Side-chain recognition between a nanobody and an NfeD-like domain

A binder at this site had to accommodate two kinds of chemistry. The target, an NfeD-like C-terminal domain-containing protein from Pseudonocardiaceae, offered aliphatic side chains on its strands and C-terminal tail, interspersed with polar and charged groups. Covering the former favors association, whereas burying the latter is costly unless they find partners. All structures and outcomes described here were computed predictions, untested by experiment.

Target sequence: MRAVDRSGAPDDPADPPVREPGRPRRTGAAEQATVHTMHADGSVTLLSDGGVLFDAGAAAVAEGGWRALRPGQRVTVLRRGRVVVAVVHPV

Starting nanobody, numbered sequentially rather than by an antibody scheme: QVQLAESGGGLVQPGGSLRLSCSASGGTLPLIYMGWYRQAPGKQRELVASILDLGGDKTNYADSVKGRFTISRDNVEKRVYLEMNNLKPEDTAVYYCNAFDGVDLYWGQGTQVTVSS

This is the structural model for those sequences.
Amino acid sequence: MRAVDRSGAPDDPADPPVREPGRPRRTGAAEQATVHTMHADGSVTLLSDGGVLFDAGAAAVAEGGWRALRPGQRVTVLRRGRVVVAVVHPV
Amino acid sequence: QVQLAESGGGLVQPGGSLRLSCSASGGTLPLIYMGWYRQAPGKQRELVASILDLGGDKTNYADSVKGRFTISRDNVEKRVYLEMNNLKPEDTAVYYCNAFDGVDLYWGQGTQVTVSS
Repeated sequence: MRAVDRSGAPDDPADPPVREPGRPRRTGAAEQATVHTMHADGSVTLLSDGGVLFDAGAAAVAEGGWRALRPGQRVTVLRRGRVVVAVVHPV
Repeated sequence: QVQLAESGGGLVQPGGSLRLSCSASGGTLPLIYMGWYRQAPGKQRELVASILDLGGDKTNYADSVKGRFTISRDNVEKRVYLEMNNLKPEDTAVYYCNAFDGVDLYWGQGTQVTVSS
């Protein structure tokens, strides 16, 4: 098999991309979590069911159309790899 | 890239019904999250209803629409529907569908629903 390496060949204007398959697993792309802390800038710290804290940016929170998020609230996290794309309503 | 198109909006009297449809085209990945959102003039966009595939469809509804609205999907045809019954003036908004394919979240252009006597 020919290895195709599109290492983020240093293109001047952008961060070097880490080449990934781009084929996410379905269960890994969506998970349940609990709101830990809301931040003044609109971002949120979340707690995974495995006990790991992680952040979601204000844009990802806005994608969910929330009126407000509160500590202890359940949410669904939609991911592209390690990037949180959206924080939406729980199952 | 996935493109979403909403249809089924219109003008209806209070107590009436509408069925919204959203068609997805252009993608090859299964859609694992699909939702309906709405935005009234001067208000923030809010969730109306969603379906999430976590080993089976799990639905969620805003409190203001529970018992009146039903979300459903056809994953083979890549369509999501919103059956809206007993419509009220406060349901007046532009309705948007979205969908997540495990990589990106896509939005439709919206369809207007107006509930007025």

In the starting model, the binder's Tyr33 and Phe100 met at the target's Leu78, while CDR2 covered the target's terminal Val91. Framework residues also took part, with the binder's Arg45 and Trp107 hydrogen-bonding to a short target helix. Each step made two substitutions in the working design, the best binder up to that point, and was judged against it.

Step 1. L54F/V103E was predicted to improve binding and became the working design. In CDR2, Leu54 had touched the target's Val91; in a shifted pose, the broader ring of Phe54 lay against the target's Gln32. In CDR3, Glu103 packed against the target's Arg80, as valine had. The opposite charges may have helped, although no salt bridge appeared and neither substitution could be credited alone.

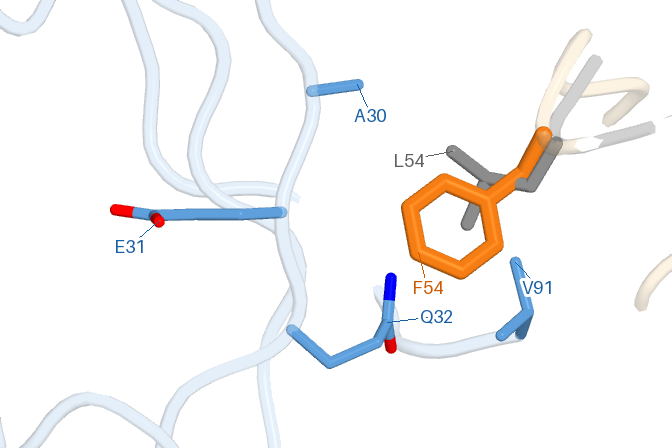
L54F beside target Ala30, Glu31, Gln32 and Val91, with the old side chain gray, the new one orange and target residues blue. Each close-up shows one of several predicted models, with close polar atoms joined by dashes; the text follows the consensus of the predictions, so the two can differ.

Step 2. With Y33Q/L105R, the nanobody was predicted to bind far worse, and no reliable complex emerged. Tyr33 in CDR1 had covered the target's Leu78 and Val88, a nonpolar patch probably ill suited to glutamine. Leu105 in CDR3 had rested on the target's Glu63, but offering that acid a positive charge did not rescue the pair.

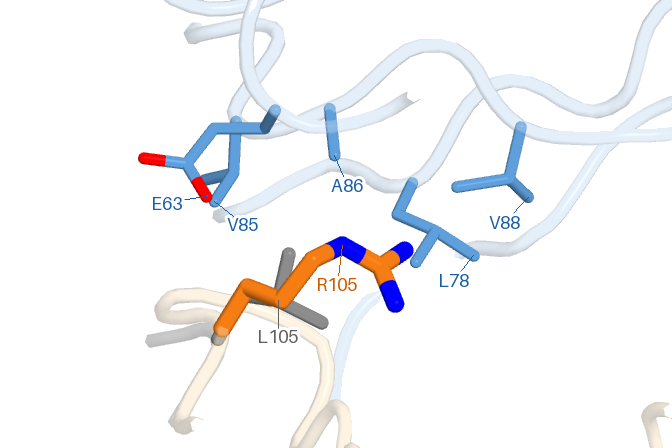
L105R, overlaid on the earlier pose, near target Glu63, Leu78 and Val88.

Step 3. L52M/G102A was predicted to bind better and was carried forward. As the pose shifted, Met52 in CDR2 kept leucine's contacts with the target's Thr76 and Val91 but left Ala30. Ala102 in CDR3, like glycine, only grazed the target around Arg79 and Arg80. Methionine's flexibility may have eased the fit, but the contacts gave no clear explanation.

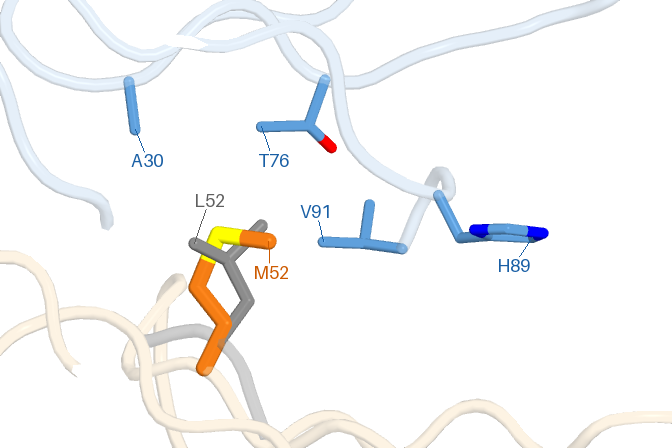
L52M in the new pose, near target Ala30, Thr76, His89 and Val91.

Step 4. The pair I32Y/N98S was predicted to impair binding and was set aside. Ile32 in CDR1 had packed against the target's Ala29, whereas Tyr32 met the target's Pro71 in a different pose. Ser98 in CDR3 lost asparagine's faint contact with the target's Glu63. The larger ring may have fitted the original position poorly.

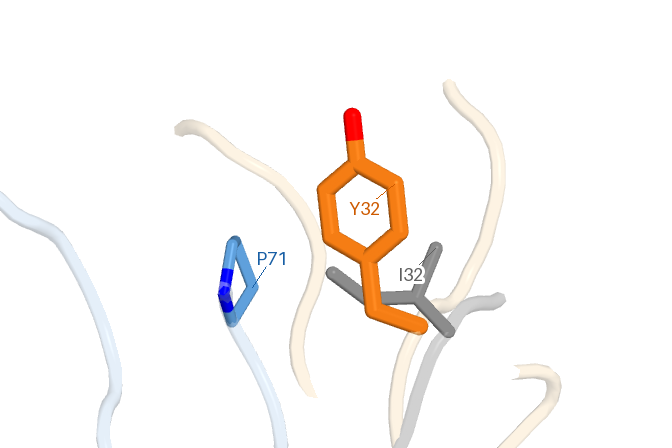
I32Y in the new pose, beside target Pro71.

Step 5. Predicted binding fell sharply with G55D/K58R, both in CDR2, and the binder could not be placed with confidence. Lys58 had lain against the target's Val91, while Gly55 had no lasting contact. Glycine permits backbone angles that other residues resist, so aspartate might have disturbed the loop, although this step could not separate the two substitutions.

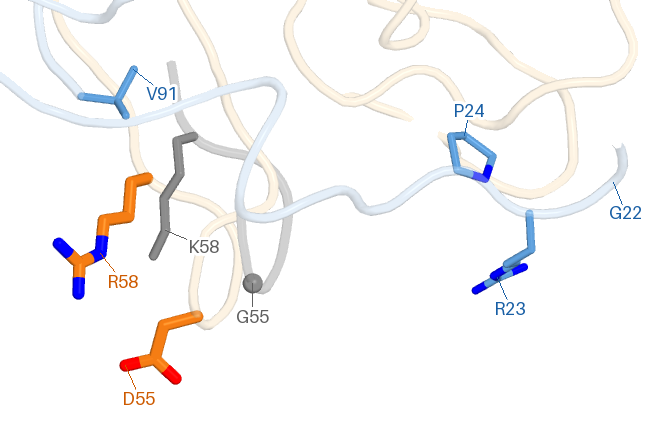
G55D/K58R with target Gly22, Arg23, Pro24 and Val91.

Step 6. The P30E/D104W variant was predicted to bind worse. Position 30 in CDR1 made no stable contact as either residue. Asp104 in CDR3 had by now lost its initial salt bridge to the target's Arg80, and Trp104 reached Ala9 near the target's N-terminus as the pose shifted. This added contact outside the main site brought no net benefit.

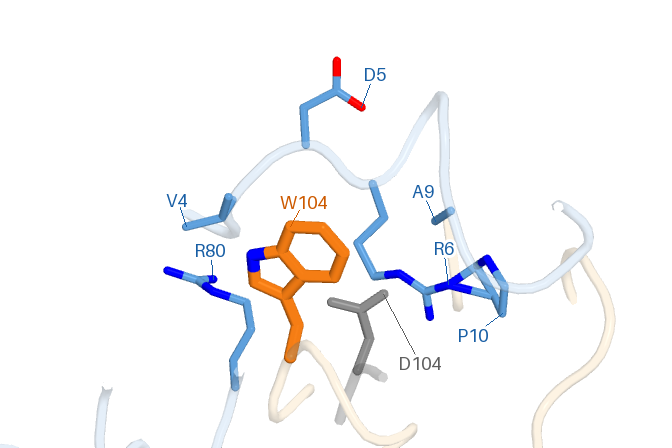
D104W near target Arg6, Ala9, Pro10 and Arg80.

Step 7. Y33D/D53Q was predicted to impair binding severely, leaving no dependable pose. Asp53 in CDR2 had not engaged the target steadily, though it might have supported its loop. The likelier cause was replacing the Tyr33 ring with a short, charged side chain, which would be costly to bury against the target's Leu78 and Val88.

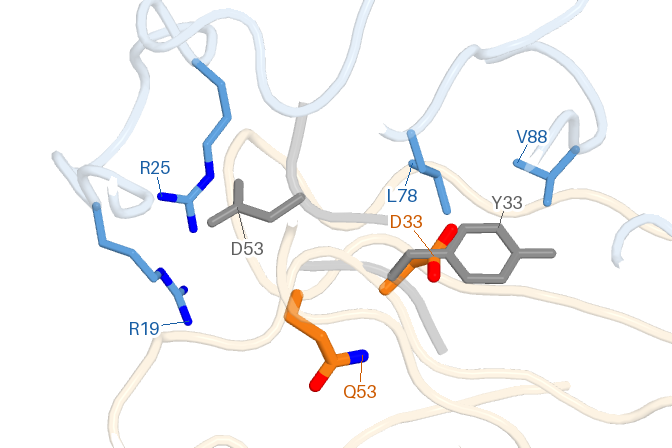
Y33D/D53Q, overlaid on the earlier pose, with target Arg19, Arg25, Leu78 and Val88.

Step 8. For L29P/F54H, the prediction was much weaker binding, with no convincing complex. The binder's Phe54 had spanned the target's Ala30, Gln32 and Val91, which the smaller, more polar histidine might have covered less well. Leu29 had no persistent target contact, but proline there could have distorted CDR1.

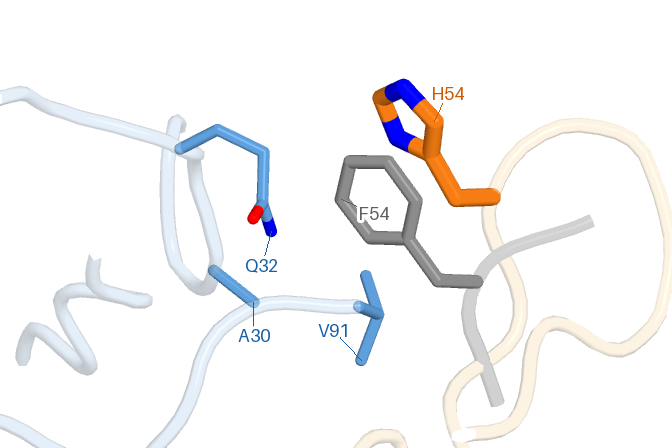
F54H beside target Ala30, Gln32 and Val91.

Step 9. M52Q/D104E was predicted to improve binding and entered the working design. The binder's Gln52 retained methionine's packing on the target's Thr76 and Val91, and added hydrogen bonds to Thr76 and the His89 backbone. Its amide thus found polar partners, a plausible source of the gain. Glu104 in CDR3 merely brushed the target's Arg80, and the framework's Arg45 lost its hydrogen bond to the target's Ala62 backbone.

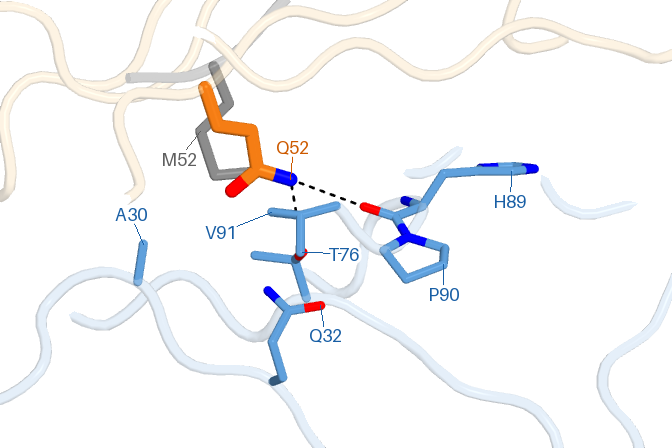
M52Q among target Thr76, His89, Pro90 and Val91.

Step 10. K58R/A102G left predicted binding essentially unchanged and was not adopted. The binder's Arg58 packed on the target's Val91 as lysine had, and Gly102 kept alanine's light contacts with the target's Ala29, Arg79 and Arg80. Unless opposing effects cancelled, this implicated Asp55 in the loss at step 5 and suggested that Ala102 had contributed little at step 3.

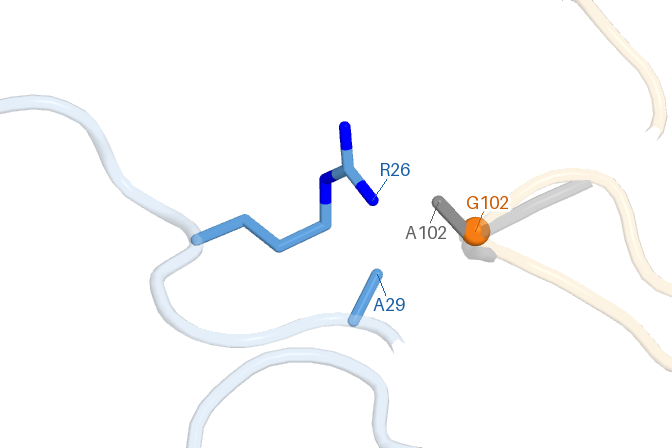
A102G in the new pose, near target Arg26 and Ala29.

Step 11. I32A/F54W was predicted to bind far worse. The binder adopted another pose, with Trp54 against the target's Arg70 and Gln73 and Ala32 only skimming the target's Pro71. Both positions had left their former partners, on the target stretch from Ala29 to Gln32 and at Val91. Lost bulk at position 32, excess bulk at position 54, or both could have been responsible.

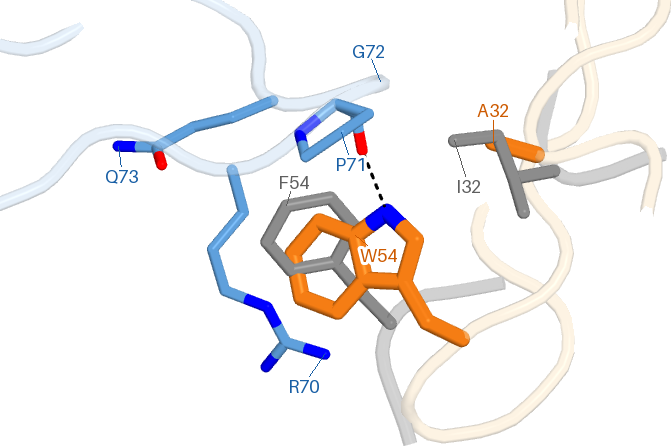
I32A/F54W in the new pose, with target Arg70, Pro71, Gly72 and Gln73.

Step 12. Introducing I32T/L105Y was predicted to impair binding greatly, and no pose could be trusted. Threonine kept the branching of the binder's Ile32 but offered the target's Ala29 less hydrocarbon. Tyrosine replaced the binder's Leu105 with a long, rigid side chain that may have fitted badly beside the target's Glu63.

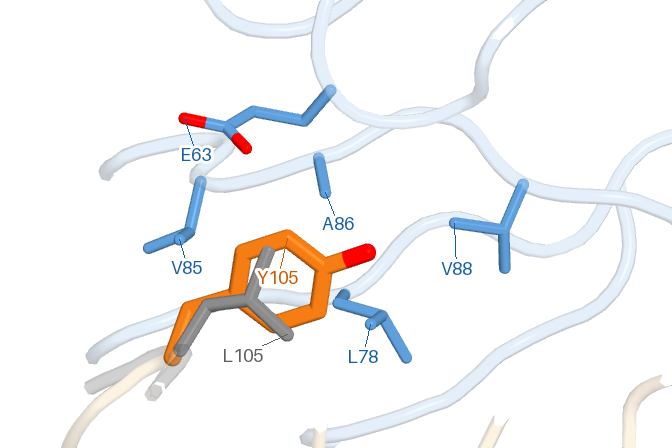
L105Y, overlaid on the earlier pose, near target Glu63, Leu78 and Val85.

Step 13. The nanobody carrying Y33K/E103Y was predicted to bind much worse, and its placement became uncertain. Lysine, like glutamine and aspartate before it, probably could not replace the Tyr33 ring over the target's Leu78 and Val88. The binder's Glu103 had made a backbone hydrogen bond with the target's Arg80; tyrosine could in principle keep that bond, but removed the complementary charge.

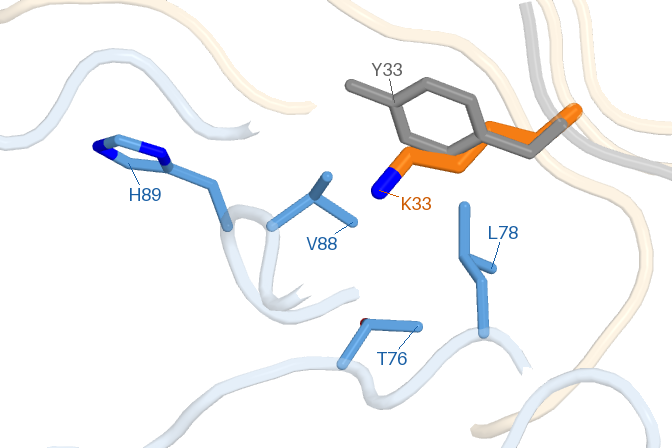
Y33K, overlaid on the earlier pose, near target Thr76, Leu78, Val88 and His89.

Step 14. F100W/L105F, both in CDR3, brought a large predicted loss of binding and no well-defined complex. Phe100 had nestled among the target's Ala29, Leu78, Arg79 and Val85, with Leu105 nearby on the target's Glu63. Both replacements were hydrophobic but larger, which suggested that this region had little spare room.

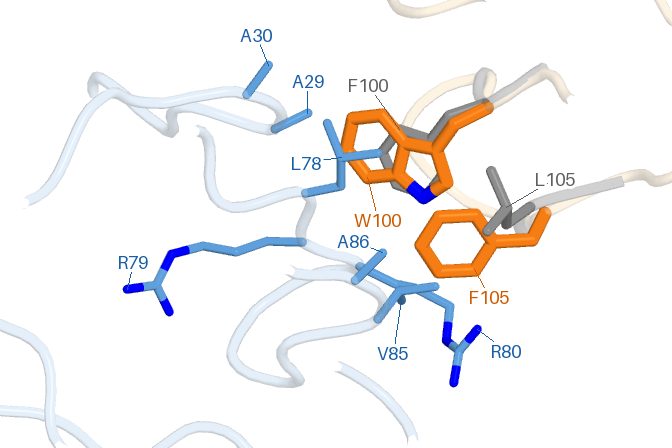
F100W/L105F, overlaid on the earlier pose, with target Ala29, Leu78, Arg79 and Val85.

Step 15. F54Y/L105Y was predicted to bind far worse, again without a credible pose. Tyrosine added only a hydroxyl to the binder's Phe54, which lay on the target's Ala30, Glu31, Gln32 and Val91. Burying that group might have been costly, but Tyr105 had also accompanied the loss at step 12 and could have accounted for this one.

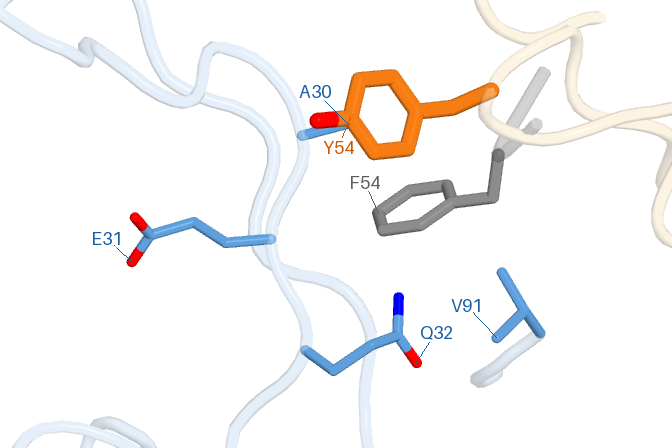
F54Y, overlaid on the earlier pose, beside target Ala30, Glu31, Gln32 and Val91.

Step 16. In CDR2, F54I/K58M was predicted to impair binding heavily, and the complex was no longer modelled reliably. Isoleucine lacked the flat face that Phe54 had presented to the target. Methionine kept a long chain at position 58, beside the target's Val91, but dropped the charge shared by lysine and arginine. Nonpolar character alone seemed insufficient here.

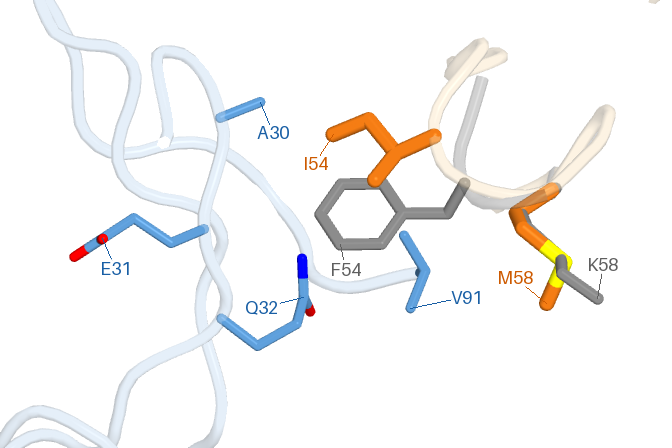
F54I/K58M, overlaid on the earlier pose, with target Ala30, Glu31, Gln32 and Val91.

Step 17. Much poorer binding was predicted for F100M/A102Q. The nanobody docked differently, with its Met100 on the target's His36 and Leu47, away from the patch around Leu78 that phenylalanine had occupied. Gln102 lost even alanine's glancing contacts. Together with step 14, this hinted that position 100 depended on phenylalanine's particular shape.

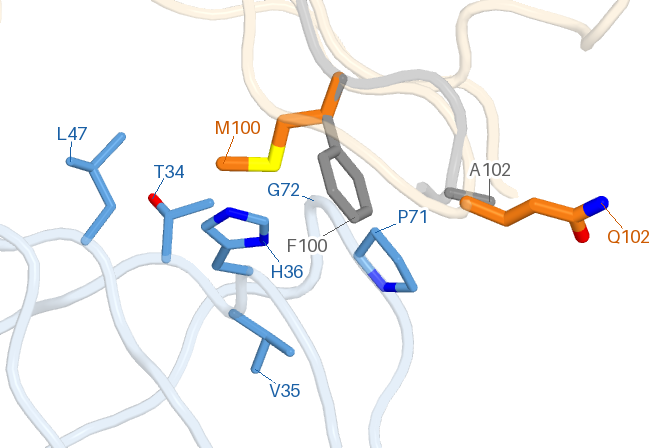
F100M/A102Q in the new pose, near target His36, Leu47 and Pro71.

Step 18. F54E/A102G was predicted to bind worse. The binder's Glu54 held no steady contact, perhaps preferring water to a surface containing the target's Glu31. As the pose shifted, the binder's Tyr33 gained contacts with the target's Thr76, His89 and Val91, but Gln52 left Thr76 and the framework's Tyr37 left the target's Gly64. Since Gly102 had been tolerated at step 10, glutamate was the likelier cause.

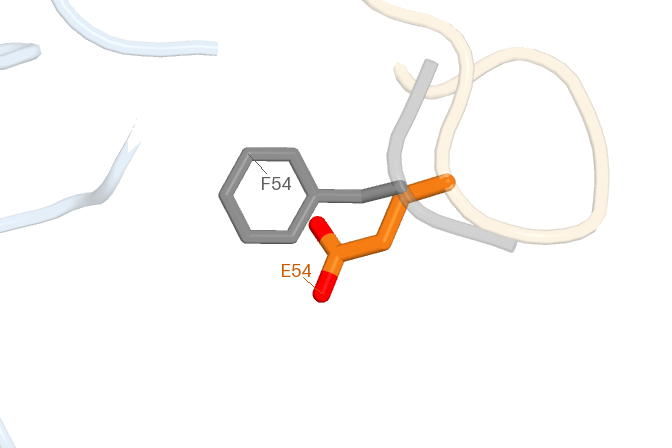
F54E in the new pose, with no target residue close enough to be drawn.

Step 19. A102P/L105F was predicted to impair binding substantially. Yet the binder's Pro102 now packed on the target's Ala29, and Phe105 added the target's Leu78 and Ala86 to leucine's contact with Glu63. The contacts did not explain the loss; strain or crowding in CDR3 was one possibility.

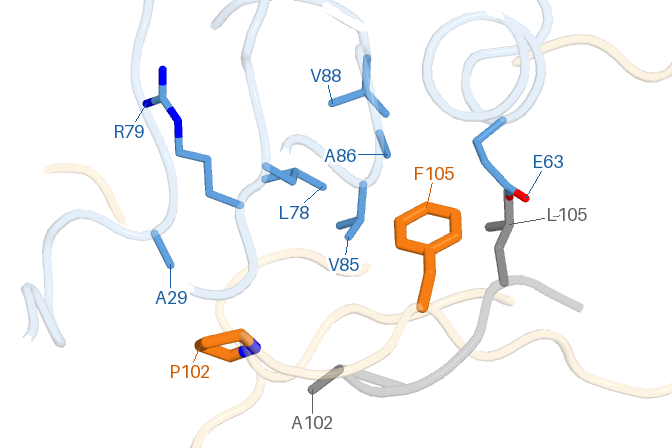
A102P/L105F among target Ala29, Glu63, Leu78 and Ala86.

The best design was therefore the one from step 9, which differed from the start by L52Q/F54 in CDR2 (Gln52 and Phe54 replacing two leucines) and G102A/V103E/D104E in CDR3. It was predicted to bind far better than the starting nanobody, through a confidently modelled interface.

Final sequence: QVQLAESGGGLVQPGGSLRLSCSASGGTLPLIYMGWYRQAPGKQRELVASIQDFGGDKTNYADSVKGRFTISRDNVEKRVYLEMNNLKPEDTAVYYCNAFDAEELYWGQGTQVTVSS

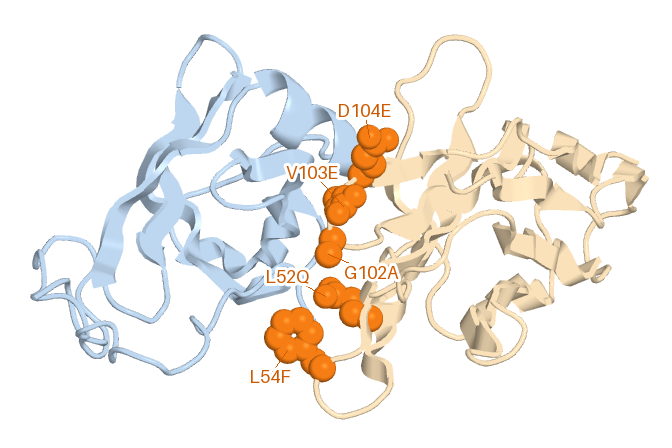
The final complex, with the target pale blue, the binder pale orange and side chains that differ from the start as orange spheres.

The predictions favored a binder with aromatic residues of the right size at three positions: Tyr33 over the target's Leu78 and Val88, Phe100 among Ala29, Leu78, Arg79 and Val85, and Phe54 across Ala30 to Gln32 and Val91. Aliphatic side chains were preferred alongside them, with Ile32 on the target's Ala29 and Leu105 on its Glu63.

Polar groups were favored where they had partners. The binder's Gln52 bonded to the target's Thr76 and His89 backbone, while framework Arg45 and Trp107 held the target's Glu63 through a salt bridge and a hydrogen bond. Lysine or arginine suited position 58, glycine or alanine suited position 102, and the best design had glutamates at 103 and 104, near the target's Arg80.

The predictions argued against replacing the ring at 33 with a polar chain, exchanging either phenylalanine, departing from isoleucine at 32, or putting arginine or an aromatic residue at 105. Because substitutions always came in pairs, these preferences remained inferences, strongest where different pairs gave the same result.